# Shaping a nanobody against an antibiotic biosynthesis monooxygenase

The target is an antibiotic biosynthesis monooxygenase from Alphaproteobacteria. Its binding site spans helices, strands and adjoining loops.

Target sequence: MYGLIGKITAVAGKSDELASILVEGTKNMPGCVSYTIAKCTEESDLLWITEVWLDKSNHEASLQLPAVQAAIGKGRPLIAGMERVATTNPVE

Starting nanobody (VHH): EVQLVESGGGLVQPGRSLTLSCAASGFTLKHLSPGWYRQAPGKQRELVAAISNGETIYADSVKGRFTISRDNAKNSIYLQMNSLRPEDTALYYCAALDPGEFRAYWGQGTQVTVSS

The two are predicted to dock like this:
């Protein structure tokens, strides 16, 4: 399995809107084991995203999905920054 | 080596124009979402303009005055800033984002000061 942990900082006051866009665009992705979008309790406008995939190629293929591309396009104006924190090999 | 290098900042009078340039090396901008951000003293960094999936995106405060463009042959982006106002004074950063991989590349910034 392939894990990806990232952070997205939303434009001030836009984290709820951005989160809604991301939730909608990441439904029903082939090979996705889990996809969690969480609002940070300690930093305003910070979203934590934790992904688990059957393998890395499933994640790469997901970027071509129309719903994912639509979410990236809609979300882009609401993104103030991002960081890849880690890639992982989930134990379970 | 991956770099984004901004240029074209300076001191200008209100109502005048500047063009900012950003050159990328070590990676290809065409496959990323490039953009311009700015940060004024005591304020948070904000998006000014970006290109995503071939579409241009602007902050409301700059619409109609600023234009972002991309030259893929030069691996560069530009920001044409017209009708500059004192509130446009900020450090301007070039960035290139890959949201699917959670990757962001940032330049060092170029200062734009709009003052009489």
């Amino acid at each position: 399995m392939y894990g990806l942990i990232g952070k997205i900082t939303a434009v001030a006051g836009k984290s709820d809107e951005l989160a809604s866009i991301l939730v909608e665009g990441t439904k029903n992705m082939p090979g996705c084991v889990s996809y969690t979008i969480a609002k940070c309790t300690e930093e305003s406008d910070l979203l934590w995203i934790t992904e688990v995939w059957l393998d890395k190629s499933n994640h790469e293929a997901s970027l071509q999905l129309p719903a994912v591309q639509a979410a990236i396009g809609k979300g882009r104006p609401l993104i103030a920054g991002m960081e890849r924190v880690a890639t992982t090999n989930p134990v379970e | 080596e991956v770099q984004l290098v901004e240029s074209g900042g300076g001191l200008v009078q209100p109502g005048r124009s500047l063009t900012l340039s950003c050159a990328a090396s070590g990676f290809t901008l065409k496959h990323l979402s490039p953009g311009w951000y700015r940060q004024a003293p005591g304020k948070q960094r904000e998006l000014v303009a970006a290109i995503s999936n071939g579409e241009t995106i602007y902050a409301d405060s700059v619409k109609g005055r600023f234009t972002i463009s991309r030259d893929n042959a030069k691996n560069s982006i530009y920001l044409q800033m017209n009708s500059l106002r004192p509130e446009d004074t900020a450090l301007y950063y070039c960035a290139a984002l890959d949201p699917g991989e959670f990757r962001a590349y940032w330049g060092q910034g170029t200062q734009v000061t709009v003052s009489s």

All structures and binding effects described here are computed predictions, not laboratory measurements. Residues are numbered sequentially along each chain, without an antibody scheme. Swaps are always in the nanobody, and each variant is built on and compared with the current lead, the best design so far.

## 1. S33A/S52F/N53G

Q: What happens when S33A/S52F/N53G removes polar side chains from CDR1 and CDR2?

A: Predicted binding is reduced. A33 loses serine's hydrogen bonds to target R76, and F52 leaves that arginine for target Q69 and I72. The binder's N53 was already marginal, so a looser hold on the arginine is a plausible cause.

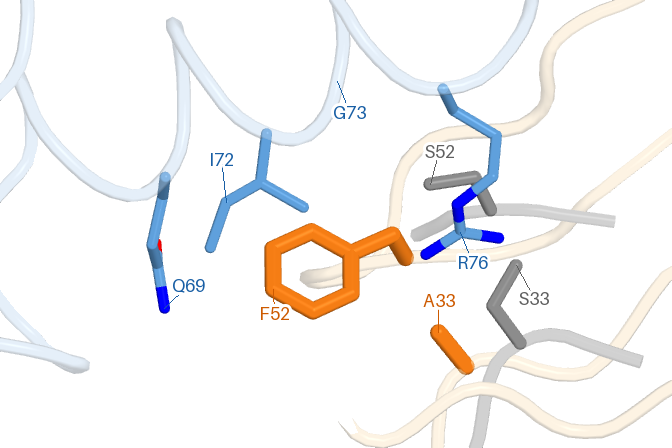
S52F and S33A beside target Q69, I72 and R76, with old side chains gray, new ones orange and target residues blue. Throughout, dashed lines are the polar contacts of just the one model drawn; the text goes by what most predictions agree on, which may be fewer bonds.

## 2. I57V/D98N/F102M

Q: How does the fairly conservative set I57V/D98N/F102M fare?

A: Predicted binding is essentially unchanged, and the starting design stays. M102 keeps phenylalanine's contacts with target L4, G6, I8, I49 and R84, suggesting that another sizeable hydrophobic residue can serve. V57 retains target P77 but loses R76, while N98 remains peripheral.

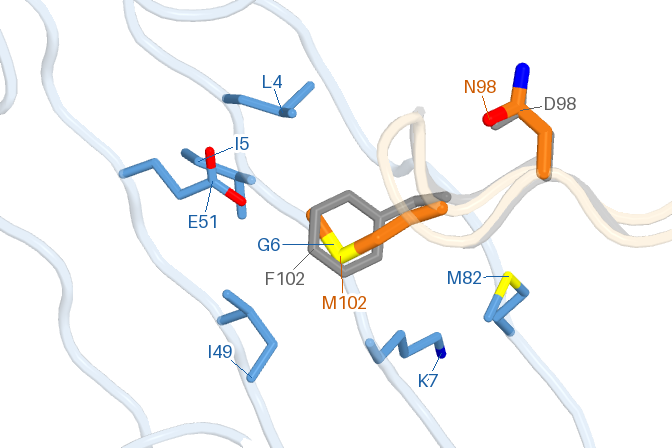
F102M and D98N with target L4, G6, I49 and M82.

## 3. L97D/G100P/E101R

Q: What does L97D/G100P/E101R do in CDR3?

A: Computed binding falls sharply. No reliable pose emerges, so new contacts are unknown. The swaps put at risk hydrophobic packing on target M82, a backbone hydrogen bond to target H59 and a salt bridge with target R84.

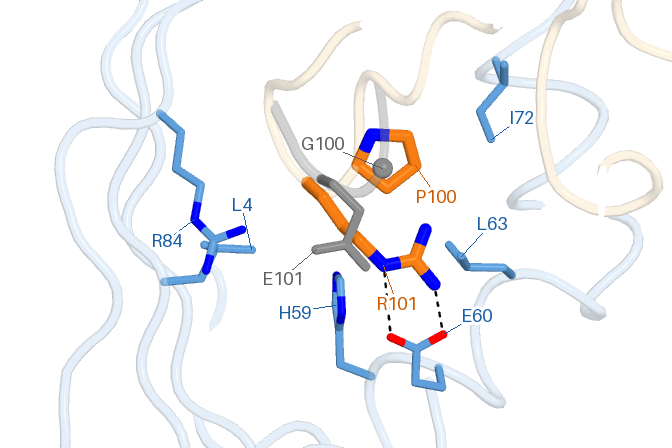
G100P and E101R with target H59, L63 and R84.

## 4. L97W/D98V/F102Y

Q: What comes of the added bulk in L97W/D98V/F102Y?

A: This variant is expected to be a weaker binder. W97 reaches target R76 and I79, Y102 hydrogen-bonds to target E51, and V98 makes no lasting contact. However, framework Y37 loses its hold on target I79 and A80, which may outweigh the gains.

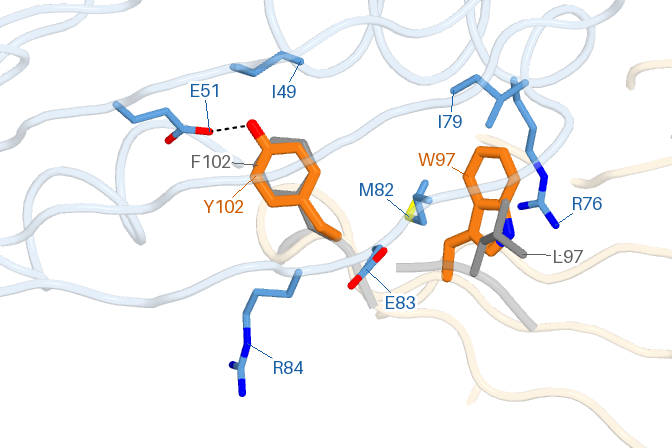
F102Y and L97W with target E51, R76, I79 and M82.

## 5. A50Y

Q: Does A50Y alone, in CDR2, help or hurt?

A: It is expected to hurt. Tyrosine rests against target R76, which alanine only grazes, but the binder's I57 loses its contact there. The ring may crowd out its neighbour.

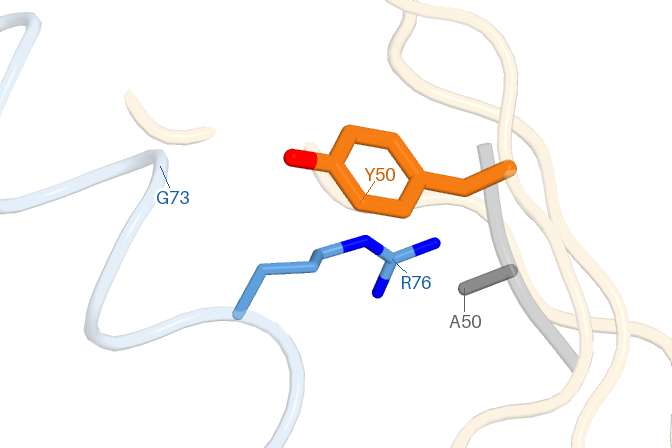
A50Y near target G73 and R76.

## 6. D98Y/P99G/R103W

Q: How does CDR3 respond to D98Y/P99G/R103W?

A: Computed binding goes down. W103 removes a positive charge near target R84 and spreads across the strands, but G99 gives up proline's packing on target I72 and M82, and Y98 contributes little contact. The pose shifts, costing the binder's S33 and Y37 hydrogen bonds that new ones from framework Q44 apparently cannot offset.

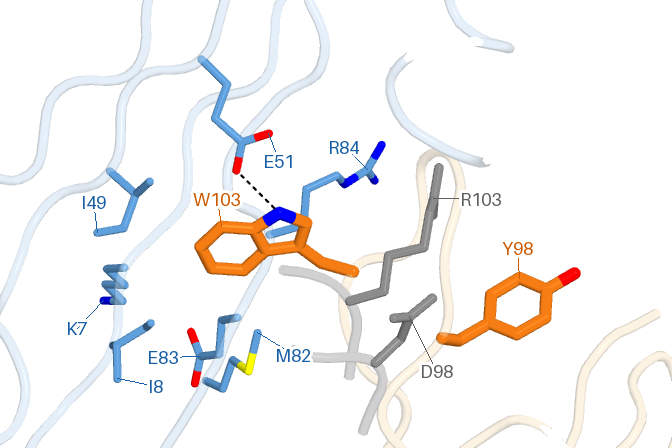
R103W and D98Y with target I8, E51 and R84, the old binder laid onto the new pose.

## 7. H31G

Q: What follows when H31G removes a CDR1 side chain?

A: Predicted binding is improved, and H31G joins the current lead. Neither residue touches the target consistently, so contacts do not explain the gain.

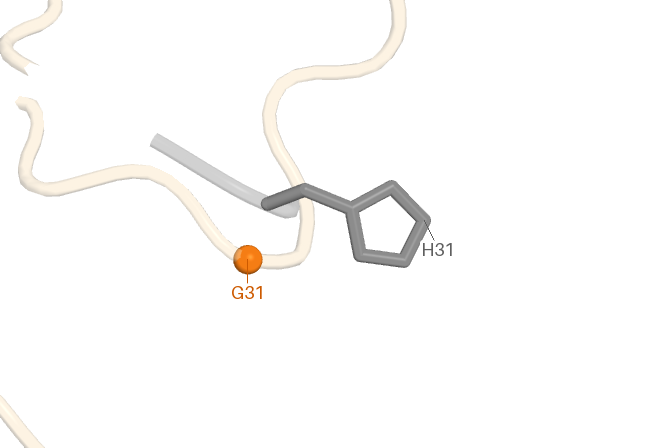
H31G, with no target residue close enough to draw.

## 8. S33G/S52Y

Q: What if S33G/S52Y shrinks one serine and enlarges another?

A: The pair is predicted to be harmful. G33 keeps only a backbone hydrogen bond to target R76, while Y52 trades that arginine for target Q69, I72 and G73. As in variant 1, neighbouring contacts seem a poor substitute.

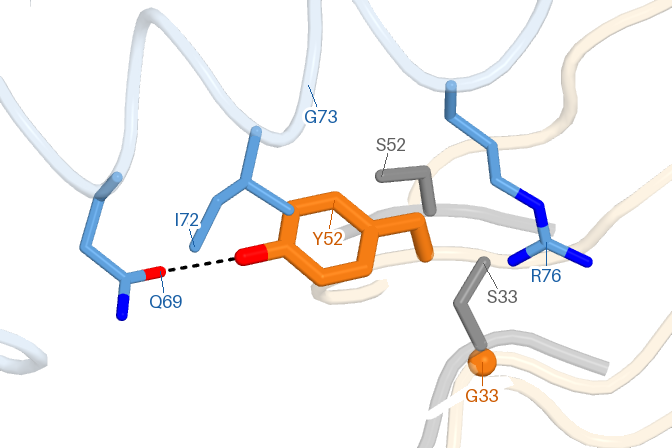
S52Y and S33G with target Q69, I72, G73 and R76.

## 9. P34L/S52Y/P99F

Q: How does P34L/S52Y/P99F, with a swap in every CDR, turn out?

A: Predicted binding drops. F99 adds packing on target I79, but Y52 moves from target R76 to Q69 and I72. L34 loses proline's faint contact with the arginine, and framework Y37 loses its hydrogen bond to it, which may matter more.

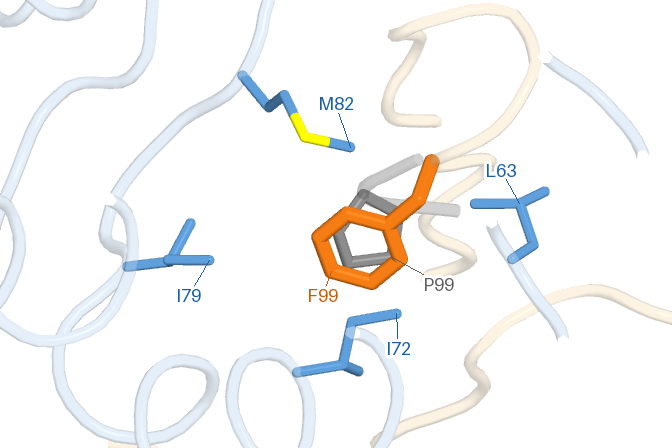
P99F among target L63, I72, I79 and M82.

## 10. D98L/E101M/F102E

Q: What happens when D98L/E101M/F102E relocates CDR3's negative charge?

A: Predicted binding is greatly reduced, and the nanobody cannot be placed with confidence. M101 cannot keep the salt bridge to target R84, and E102 puts a charge where phenylalanine meets target L4, I8 and I49. Burying that charge would probably be costly.

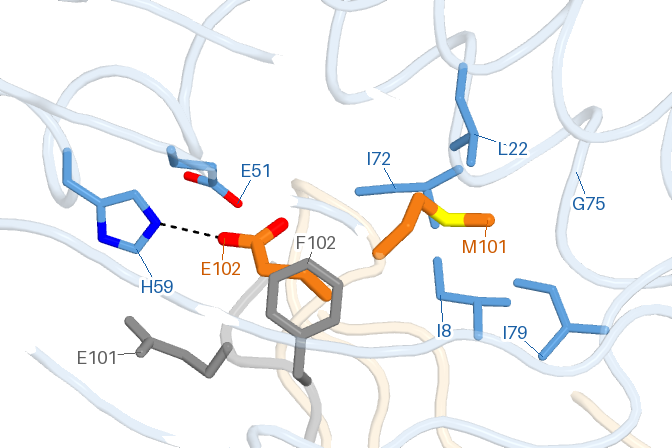
F102E and E101M with target I8, E51 and H59.

## 11. S33A/I57D/F102M

Q: What is the combined effect of S33A/I57D/F102M?

A: It is expected to hurt badly. Target R76 loses hydrogen bonds from binder positions 33 and 37, plus packing from 52 and 57. M102 also slips off target L4 and I8, though its tolerance in variant 2 points more toward the losses around the arginine.

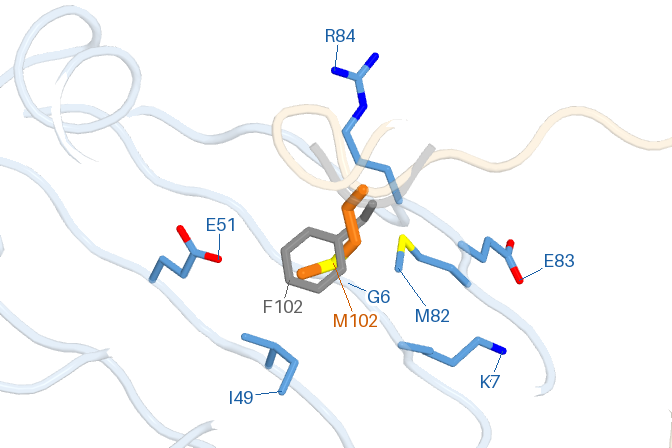
F102M with target G6, I49, M82 and R84.

## 12. E101W/F102V

Q: What if E101W/F102V places the aromatic side chain one position earlier?

A: Computed binding goes down steeply, leaving no trustworthy pose. Tryptophan cannot form glutamate's salt bridge with target R84, and valine may be too short to cover the strands as phenylalanine does.

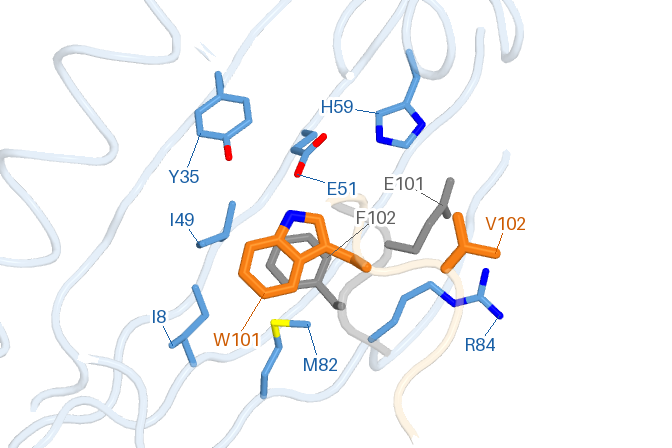
E101W and F102V with target I8, I49 and R84.

## 13. P99E/G100A/R103L

Q: How does P99E/G100A/R103L fare, making CDR3 more negative near the target's arginines?

A: Predicted binding is reduced. E99 gains a salt bridge with target R76, A100 touches target L63, and L103 replaces like-charge proximity to target R84 with packing. These look favorable, so the contacts explain little, although framework Y37 loses its hydrogen bond to target I79.

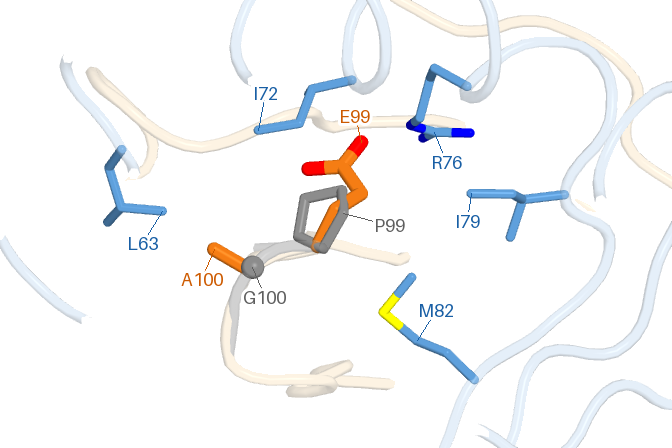
P99E and G100A with target L63, I72, R76 and M82.

## 14. S52Y/P99F/A104S

Q: What does S52Y/P99F/A104S do across CDR2 and CDR3?

A: Computed binding goes up, and all three swaps enter the current lead. Y52 covers target I72 and G73 while keeping R76, and F99 adds target R76 and I79. Where alanine only brushes target M82, S104 hydrogen-bonds to its backbone.

Variant 9 shares both aromatic swaps, so the difference lies in keeping the binder's P34, adding S104, or both. Here P34 gains a backbone hydrogen bond to target R76.

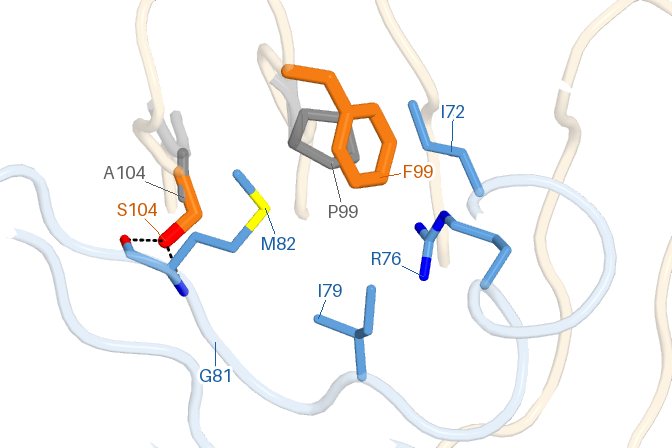
P99F and A104S with target I72, R76, I79 and M82.

## 15. S33G/I57D

Q: What does S33G/I57D achieve beside target R76?

A: A weaker binder is expected. D57 loses isoleucine's packing on target R76 and P77 without forming a salt bridge. G33 keeps only its backbone bond, and the binder's P34 and Y37 stop hydrogen-bonding to the arginine. Opposite charge apparently cannot replace a close fit.

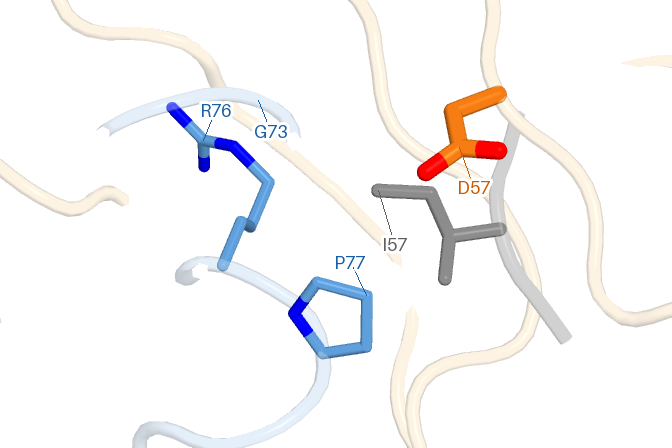
I57D near target G73, R76 and P77.

## 16. G100E/E101Q

Q: What happens when G100E/E101Q moves an acid one step along CDR3?

A: The pair is predicted to be helpful and joins the current lead. E100 lies against target L63, which glycine scarcely reaches, while Q101 hydrogen-bonds to target R84 in place of the salt bridge. That bridge thus seems dispensable, though neither swap can be credited alone.

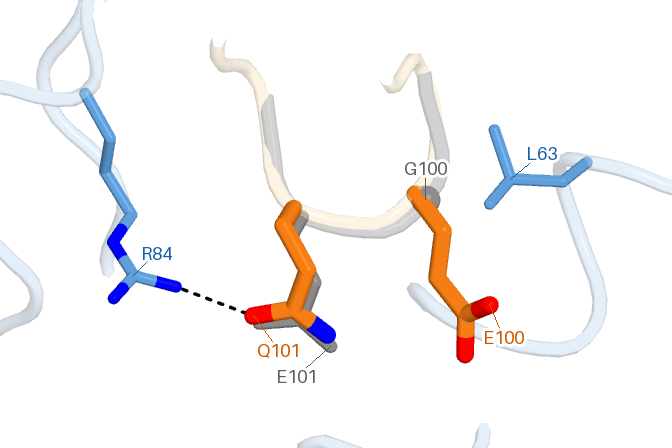
E101Q and G100E with target L63 and R84.

## 17. I51T/Y52R/L97Q

Q: How does the more polar set I51T/Y52R/L97Q compare?

A: Predicted binding is much reduced, so the current lead stands. R52 brings positive charge beside target R76, Q97 loses leucine's packing on target R76 and M82, and T51 has no stable contact. Several hydrogen bonds to the arginine also vanish, plausibly through repulsion and lost hydrophobic cover.

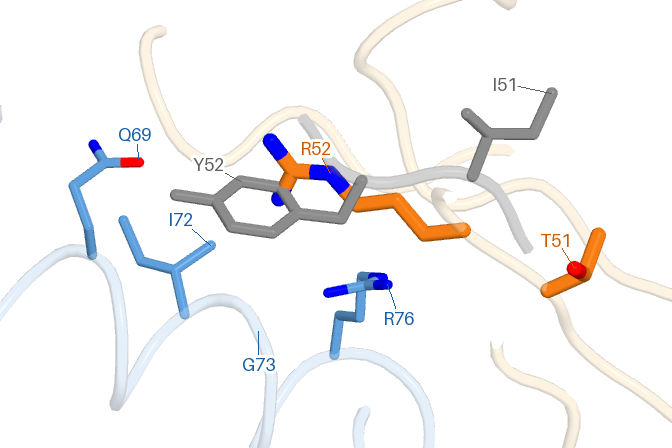
Y52R and I51T with target I72, G73 and R76.

## What the predictions favor

The best design is variant 16, which carries H31G/S52Y/P99F/G100E/E101Q/A104S. Its predicted binding is far better than the starting design's, and its interface is modelled with confidence.

Final sequence: EVQLVESGGGLVQPGRSLTLSCAASGFTLKGLSPGWYRQAPGKQRELVAAIYNGETIYADSVKGRFTISRDNAKNSIYLQMNSLRPEDTALYYCAALDFEQFRSYWGQGTQVTVSS

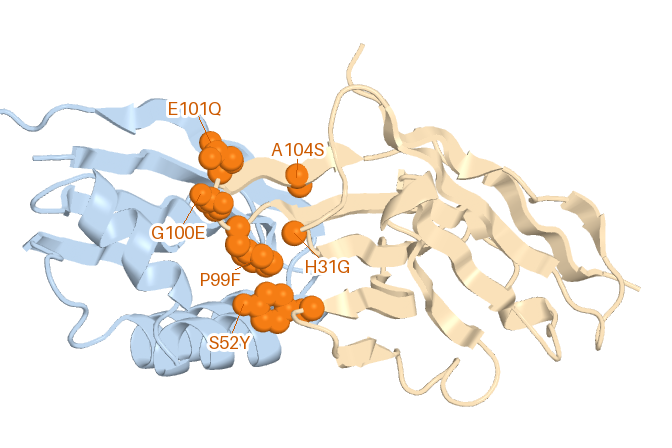
The final complex, with the target pale blue, the binder pale orange and side chains that differ from the start as orange spheres.

Above all, the predictions favor enclosing target R76. The binder's S33, Y37 and P34 backbone supply hydrogen bonds, while small A50, aromatic Y52 and F99, and aliphatic I57 and L97 pack around it. The binder's L97 and F99 also cover target I79 and M82.

On the strands, they favor a sizeable hydrophobic residue at binder position 102, against target L4, I8 and I49. Backbone pairing joins that position to target R84 and the binder's S104 to target M82. Nearby, E100 and Q101 together suit target L63 and R84, and away from the interface glycine is preferred to histidine at binder position 31.

Although most swaps come in groups, the predictions argue against removing the serine hydroxyl at binder position 33, adding bulk at 50, or placing charge at 52, 57, 97 or 102. They also disfavor new contacts gained at the expense of framework Y37's hydrogen bonds to target R76 and I79.